The target is a pentapeptide repeat-containing protein from Bacteroidetes bacterium HGW-Bacteroidetes-6.

Target sequence: MTTDFFSTITEAQNEGGSVNLSDKKFEDGSLENYQITDSYFERVEFFKMNFSAVAFVAVYFIDCQFIDCTFTDDCSFYKTEFHNCRLEKCRFNSGEFNKCEFYSIDFLINTCEKWSLDWSFFYSSDLRRNIFFDGSLKGTIFSECKMFGFKTERMSIDKDYLPKFDQIDMSEDGNSTDYGSSEEILSLICKID

Starting nanobody, numbered sequentially: EVQLVESGGGLVQAGGFLRLSCELRGSILSKYYVAWFRQAPGKEREFVAGMRRFTIYREFVKGRFTISRDNAKSTVYLQMSSLKPEDTAIYFCARTSDGFRELYLLEPDYWGRGTQVTVSS

Co-folded model of the target and the binder:
Amino acid sequence: MTTDFFSTITEAQNEGGSVNLSDKKFEDGSLENYQITDSYFERVEFFKMNFSAVAFVAVYFIDCQFIDCTFTDDCSFYKTEFHNCRLEKCRFNSGEFNKCEFYSIDFLINTCEKWSLDWSFFYSSDLRRNIFFDGSLKGTIFSECKMFGFKTERMSIDKDYLPKFDQIDMSEDGNSTDYGSSEEILSLICKID
Amino acid sequence: EVQLVESGGGLVQAGGFLRLSCELRGSILSKYYVAWFRQAPGKEREFVAGMRRFTIYREFVKGRFTISRDNAKSTVYLQMSSLKPEDTAIYFCARTSDGFRELYLLEPDYWGRGTQVTVSS
Repeated sequence: MTTDFFSTITEAQNEGGSVNLSDKKFEDGSLENYQITDSYFERVEFFKMNFSAVAFVAVYFIDCQFIDCTFTDDCSFYKTEFHNCRLEKCRFNSGEFNKCEFYSIDFLINTCEKWSLDWSFFYSSDLRRNIFFDGSLKGTIFSECKMFGFKTERMSIDKDYLPKFDQIDMSEDGNSTDYGSSEEILSLICKID
Repeated sequence: EVQLVESGGGLVQAGGFLRLSCELRGSILSKYYVAWFRQAPGKEREFVAGMRRFTIYREFVKGRFTISRDNAKSTVYLQMSSLKPEDTAIYFCARTSDGFRELYLLEPDYWGRGTQVTVSS
């Protein structure tokens, strides 16, 4: 019924280890203890996939979807870009988006525990109804994003590298241009003094 | 040695258009995030538009300005149309290998010298 992801990427690897995939759908599978580097995924759909101890390094996701996926055991994304992607109803447990950039994405209804977004950039993206606890947002910038229901608890705060918020829509329907200052949004989202 | 050289500025009437150019000397253009900024007298320098694989535009220029590039000439362009007096500023190009996050922080690897755009009413 569904194509096995591990077999697909190992067969598609070039001599340098890079993977270029497009127009694929993966469902109800898993990938464990693996690193994907310098790779390109376009119009790839992941439904109910489980990723454990997987590293994505310098990867490009274009028009991709991750729906009901789970990322555990120190999964990491480093210098990885998401363009016009959807990540919805995913669970992120113990891992990171480090120096990642997100352009025009839907990142919706996700639960993140012990998950870092440090040094990352979210642009023109819909980030509503996400739950983060025991994580961090050190040095990350959110610009022109919708963030109603973006909730945090017990976040690690470094006053030298506070996240920044530029033109954030906090309305439920995502159609407000009544933006607060970065400090106001920070207080609402991260509950700082 | 890396140099960014802007040109194409000048005086134009409101409603007019200009095309700015930024030549990236000593660089392979396709490997970098490039952006245009502007600075009006007495104001802070502000991001206008940027590109690498995708383009990013600030709201105040959407639909009026277009960023593009020519990799063979190592040149980035800013096509400006429907110009308004409030677009009067020195326009700078900038380059970084890091990402748009660093450009938003005004921390590019290199700045150009700037080119003056003056829009008369």

Every structure and binding outcome here is predicted by computation, and none is measured.

## Round 1: positions 53 and 57

The binder mutations are R53->T and Y57->I, both in CDR2. R53 lies against target Y40 and Y60, and the backbone of Y57 hydrogen-bonds to target Y123.

The pair is predicted to boost binding and becomes the reference for the next round. T53 just grazes target E81, I57 keeps the backbone bond, and binder F54 gains contact with target Y103. Smaller side chains may let the loop settle closer, though neither mutation can be credited alone.

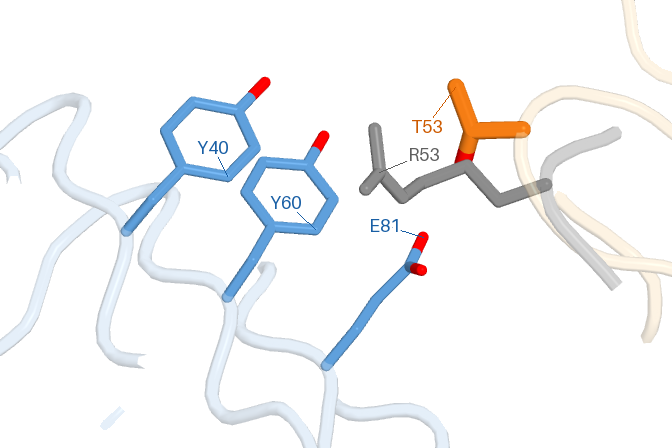
R53->T near target Y40, Y60 and E81, with the old side chain gray, the new one orange and target residues blue. These views use one predicted model apiece and draw its polar contacts as dashes; some don't hold up in repeat predictions, and the text doesn't count them.

## Round 2: positions 33 and 105

Y33->H alters a CDR1 residue that hydrogen-bonds to target E81. L105->W enlarges a CDR3 residue resting on target I141 and K164.

Together they are predicted to diminish binding sharply, and the reference stands. The complex cannot be modelled reliably. Tryptophan may be too bulky here, but the histidine could also be responsible.

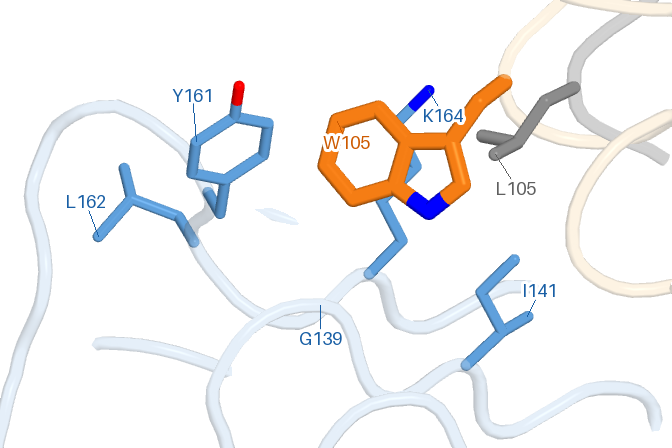
L105->W with target G139, I141, Y161, L162 and K164.

## Round 3: positions 56 and 104

Next come I56->K and Y104->P. Binder I56 touches target Y103 and Y123, while Y104 contacts target F121 and hydrogen-bonds to target S143.

Predicted binding is greatly diminished, so both are dropped. No dependable binding geometry emerges. Lysine brings charge to an aromatic patch, and proline removes a ring and hydroxyl while constraining the backbone, so either could be costly.

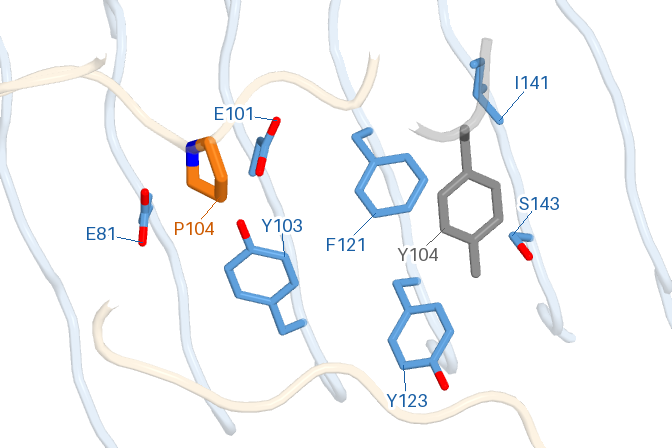
Y104->P, laid onto the earlier design's pose, with target E81, E101, Y103, F121, Y123, I141 and S143.

## Round 4: positions 33 and 54

Y33->T replaces the binder tyrosine bonded to target E81. F54->Y adds a hydroxyl to a ring lying against target H83 and Y103.

A large boost in binding is predicted, and this design becomes the reference. Y54 keeps both contacts, reaches target Y123 and hydrogen-bonds to target S104. T33 makes no lasting contact, but binder T53 now bonds to E81. Binder I56 leaves target Y103, and I57 and F100 lose backbone bonds. The new side-chain bonds plausibly outweigh these losses, with the credit shared by the pair.

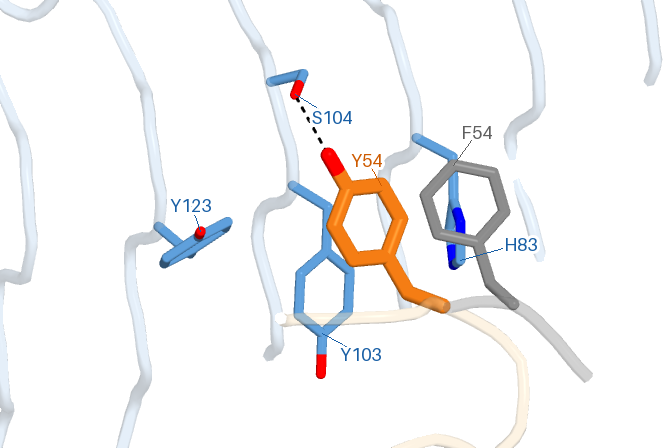
F54->Y with target H83, Y103, S104 and Y123.

## Round 5: positions 53 and 101

This round combines T53->K with R101->S. Binder T53 bonds to target E81. Binder R101 stretches across target W119, F121 and I141 and hydrogen-bonds to the backbone of target G139.

The combination is predicted to diminish binding severely and is set aside. Its placement on the target is uncertain. Serine is probably too short to replace either arginine's nonpolar stem or its bonding tip, and lysine may fit poorly too.

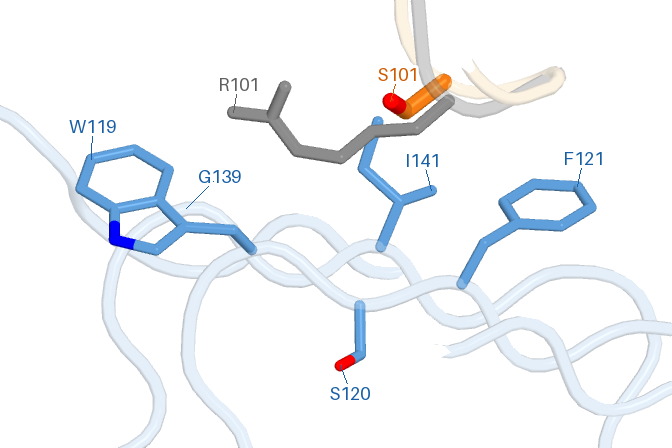
R101->S, laid onto the earlier design's pose, with target W119, S120, F121, G139 and I141.

## Round 6: positions 54 and 100

Y54->H and F100->D change two binder aromatics. Y54 touches target H83, Y103 and Y123 and bonds to S104, while F100 lies on target Y103 and F121.

The prediction is diminished binding, leaving the reference in place. H54 retains only Y103, and binder T53 loses its bond to target E81. D100 bonds to Y103 and, through backbone, to target E101, but also brings its negative charge near that glutamate. Repulsion and reduced ring contact likely outweigh these gains and a new salt bridge from binder D98 to target K79.

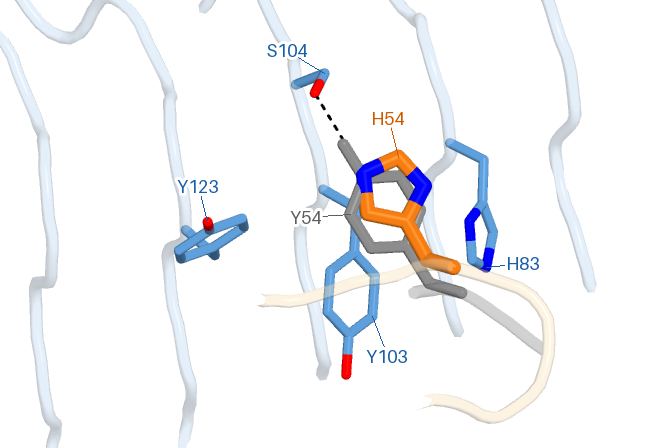
Y54->H with target H83, Y103, S104 and Y123.

## Round 7: positions 53 and 57

T53->L replaces the binder's link to target E81, and I57->Y restores the starting residue where isoleucine only brushes target Y123.

Binding is predicted to diminish steeply, and neither mutation is kept. L53 leans on target Y60 but has no hydroxyl for E81. Y57 regains its backbone bond to Y123, while binder Y54 loses contact with that residue. Binder E102 also approaches the like-charged target E101, suggesting a less favorable seating overall.

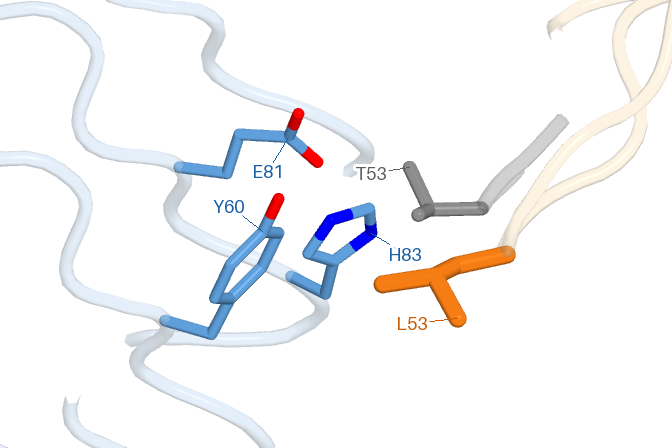
T53->L with target Y60, E81 and H83.

## Round 8: positions 53 and 104

The mutations are T53->Y and Y104->I. Binder T53 bonds to target E81, and Y104 covers target F121, I141 and S143, hydrogen-bonding to the serine.

These are predicted to diminish binding greatly, so the reference holds. Y53 still bonds to E81, showing that this bond alone is not enough. I104 reaches only F121, and binder Y54 loses target S104 and Y123. Lost reach at 104 and added bulk at 53 may both contribute.

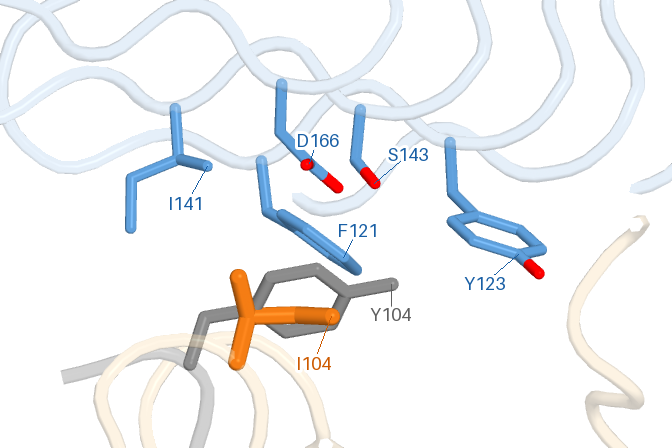
Y104->I with target F121, Y123, I141, S143 and D166.

## Round 9: positions 99 and 100

G99->H and F100->V are neighbors in CDR3. The glycine skims target E101, and the phenylalanine rests on target Y103 and F121.

The variant is predicted to diminish binding and is not retained. H99 contacts target K99 and E101 and bonds to the K99 backbone, while binder D98 forms salt bridges with target K79 and K99. However, V100 misses Y103, binder R101 leaves target F121, and binder L105 leaves target K164. The added polar contacts seem a poor trade for this packing.

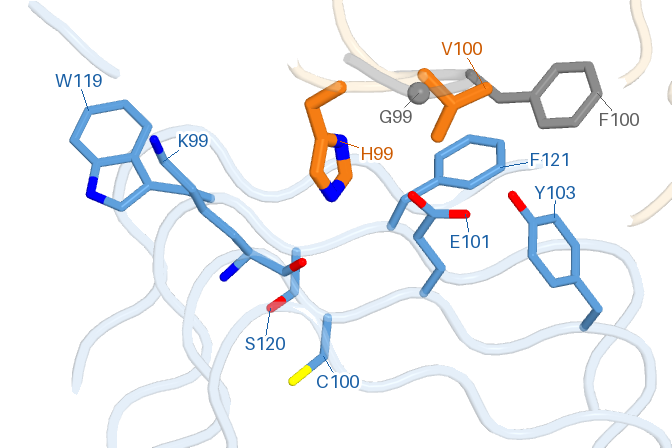
G99->H and F100->V with target K99, C100, E101, Y103, W119, S120 and F121.

## Round 10: positions 56 and 99

I56->V shortens a binder side chain touching target F121 and Y123. G99->D adds an acid where glycine has slight contact with target E101.

The pair is discarded, as it is predicted to diminish binding drastically. Without a trustworthy model of the complex, the cause is open. Aspartate may repel E101 or strain the loop, and valine may leave a gap.

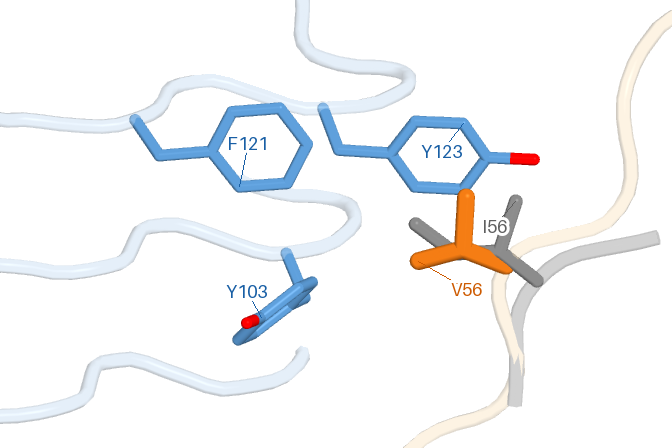
I56->V with target Y103, F121 and Y123.

## Round 11: positions 59 and 106

E59->H changes a CDR2 acid sitting near target E144. L106->G removes a CDR3 side chain with no consistent target contact.

This pair is predicted to boost binding and becomes the reference. H59 rests against target Q167, and G106 remains out of contact. Relief of repulsion between the glutamates is a reasonable explanation, although the glycine could also help by changing the loop's flexibility.

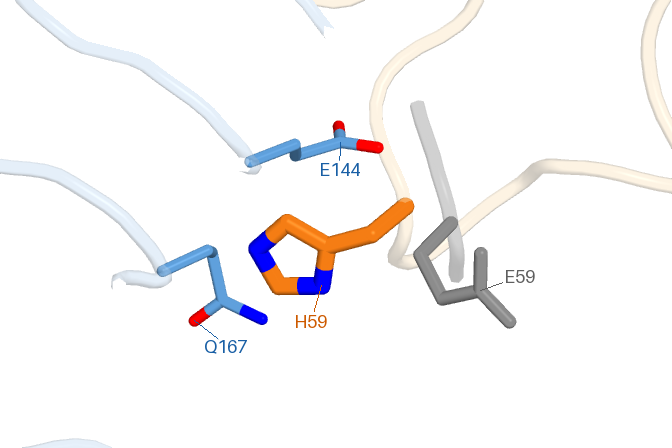
E59->H with target E144 and Q167.

## Round 12: positions 58 and 105

Here the binder receives R58->L and L105->N. R58 forms a salt bridge with target D166, and L105 lies against target I141 and K164.

Strongly diminished binding is predicted, and the reference is unchanged. L58 cannot form the salt bridge and only skims target Y123 and E144. N105 bonds to K164 but gives up I141. CDR2 finds other contacts, yet T53 and Y54 lose their bonds to target E81 and S104. The missing charge pair and nonpolar contact probably both matter.

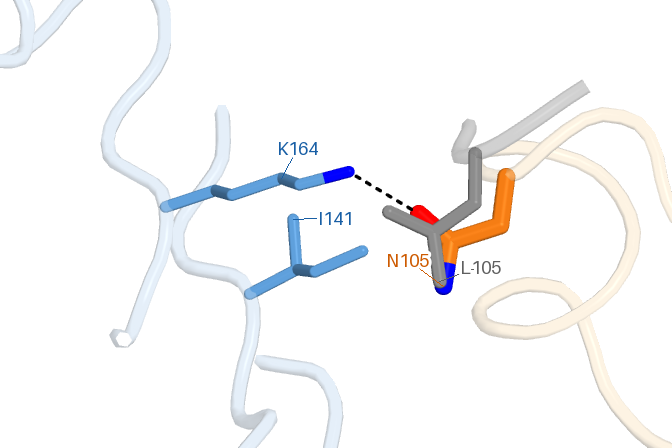
L105->N with target I141 and K164.

## Round 13: positions 28 and 33

I28->N and T33->H both fall in CDR1, where neither existing residue holds a persistent contact with the target.

They are predicted to diminish binding substantially and are dropped. N28 stays clear, H33 grazes target E81 and E101, and binder T53 loses its bond to E81. Histidine may disturb that site, but CDR2 also gains contacts, so the interface does not fully explain so large a loss.

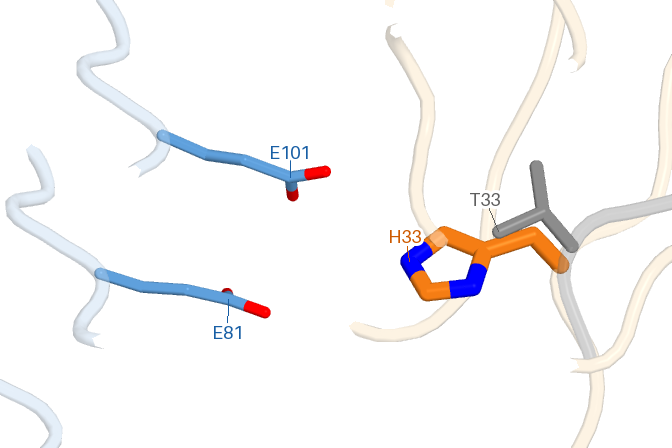
T33->H with target E81 and E101.

## Round 14: positions 54 and 104

Y54->I and Y104->L swap binder tyrosines for aliphatic residues. Y54 spans target H83, Y103 and Y123 and bonds to S104. Y104 spans target F121 and I141 and bonds to S143.

Predicted binding diminishes by a wide margin, so the tyrosines stay. I54 keeps only Y103 and Y123, and L104 only F121. Both bonds to the target serines vanish, suggesting that hydrophobicity alone cannot replace a ring tipped with a hydroxyl.

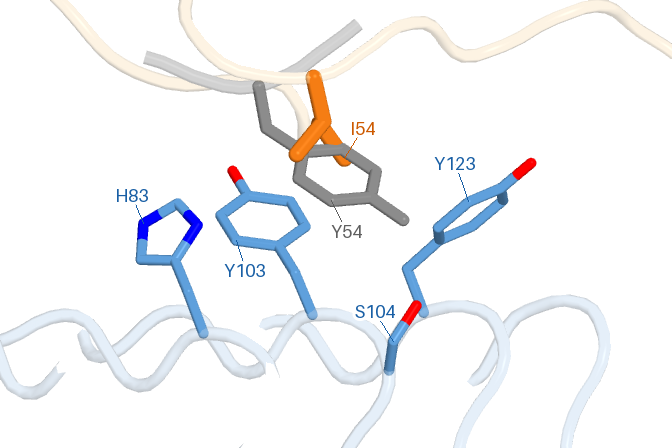
Y54->I with target H83, Y103, S104 and Y123.

## Round 15: positions 53 and 56

T53->Q and I56->Y enlarge CDR2 residues. The threonine bonds to target E81, and the isoleucine sits against target F121 and Y123.

The result is a large predicted loss of binding, and the reference remains. Q53 finds no stable partner. Y56 bonds to target H83 and touches target Y103 and Y123, while binder Y54 loses Y103, Y123 and S104. The new ring appears to compete with Y54 for the same surface.

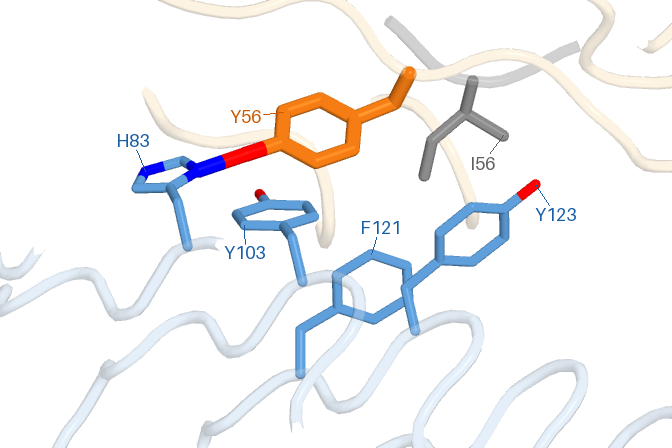
I56->Y with target H83, Y103, F121 and Y123.

## Round 16: positions 99 and 100

The CDR3 mutations are G99->R and F100->I. G99 lightly touches target E101, and F100 contacts target Y103 and F121.

This design is predicted to diminish binding heavily and is not adopted. It yields no credible docked arrangement. Arginine could in principle pair with E101, but the loop may need glycine's flexibility, and isoleucine lacks phenylalanine's flat face.

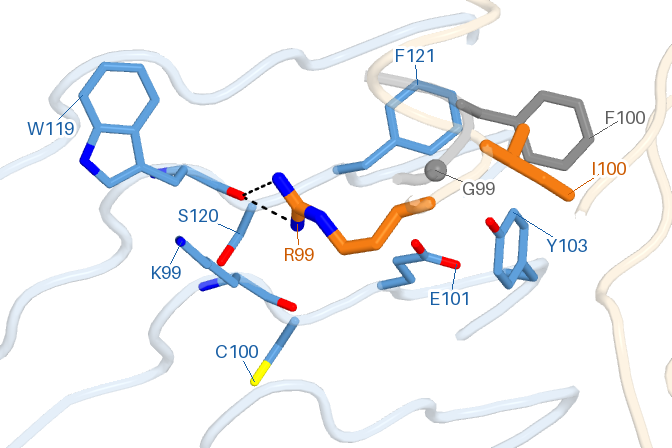
G99->R and F100->I with target K99, C100, E101, Y103, W119, S120 and F121.

## Round 17: positions 100 and 101

F100->I is now paired with R101->S. Binder F100 lies on target Y103 and F121, while R101 covers target W119, F121 and I141 and bonds to the G139 backbone.

Binding is again predicted to diminish sharply, and the reference is kept. The binder's position cannot be established. Shrinking both residues probably strips away much of CDR3's hold around F121.

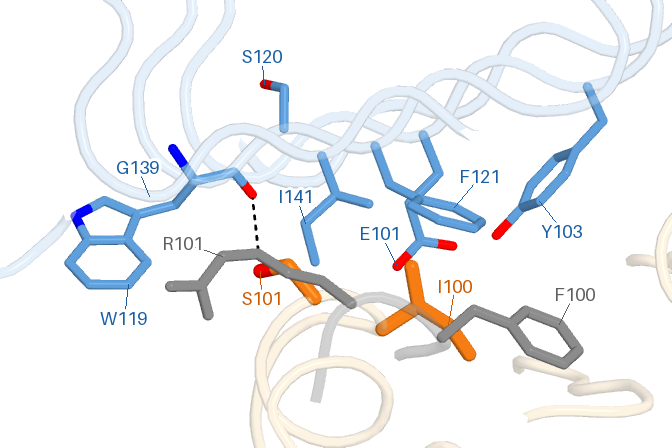
R101->S and F100->I, laid onto the earlier design's pose, with target E101, Y103, W119, S120, F121, G139 and I141.

## The resulting design

The best design comes from round 11 and carries Y33->T, R53->T, F54->Y, Y57->I, E59->H and L106->G. It is predicted to bind far better than the starting nanobody, with a confidently modelled interface.

Final sequence: EVQLVESGGGLVQAGGFLRLSCELRGSILSKYTVAWFRQAPGKEREFVAGMRTYTIIRHFVKGRFTISRDNAKSTVYLQMSSLKPEDTAIYFCARTSDGFRELYLGEPDYWGRGTQVTVSS

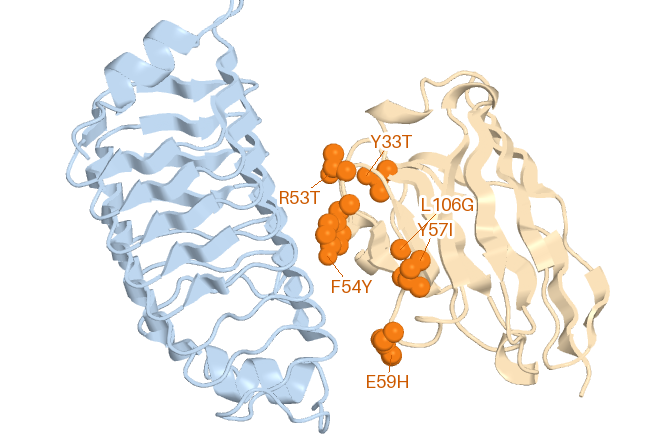
The final complex, with the target pale blue, the binder pale orange and side chains that differ from the start as orange spheres.

## What the target wants

The predictions favor broad coverage of the target's aromatic strand surface around Y103, F121 and Y123. On the binder, this calls for tyrosines at 54 and 104, whose hydroxyls reach target S104 and S143, phenylalanine at 100, and medium-sized aliphatic residues at 56 and 105. Binder R101 supplies a long side chain that crosses target W119, F121 and I141 and bonds to the G139 backbone.

Around this patch, the predictions favor partners for the target's acids. Binder R52 and the small, polar T53 engage target E81, binder R58 pairs with target D166, and framework K62 pairs with target E144. Histidine is favored over glutamate at binder position 59, alongside threonine at 33 and glycine at 99.

The predictions argue against acids near target E101 or E144, bulkier residues at binder positions 53 and 56, and trading the binder's aromatic rings or interface arginines for smaller side chains. Because every round changes a pair of residues, these preferences are inferred from combinations and remain unproven for any single position.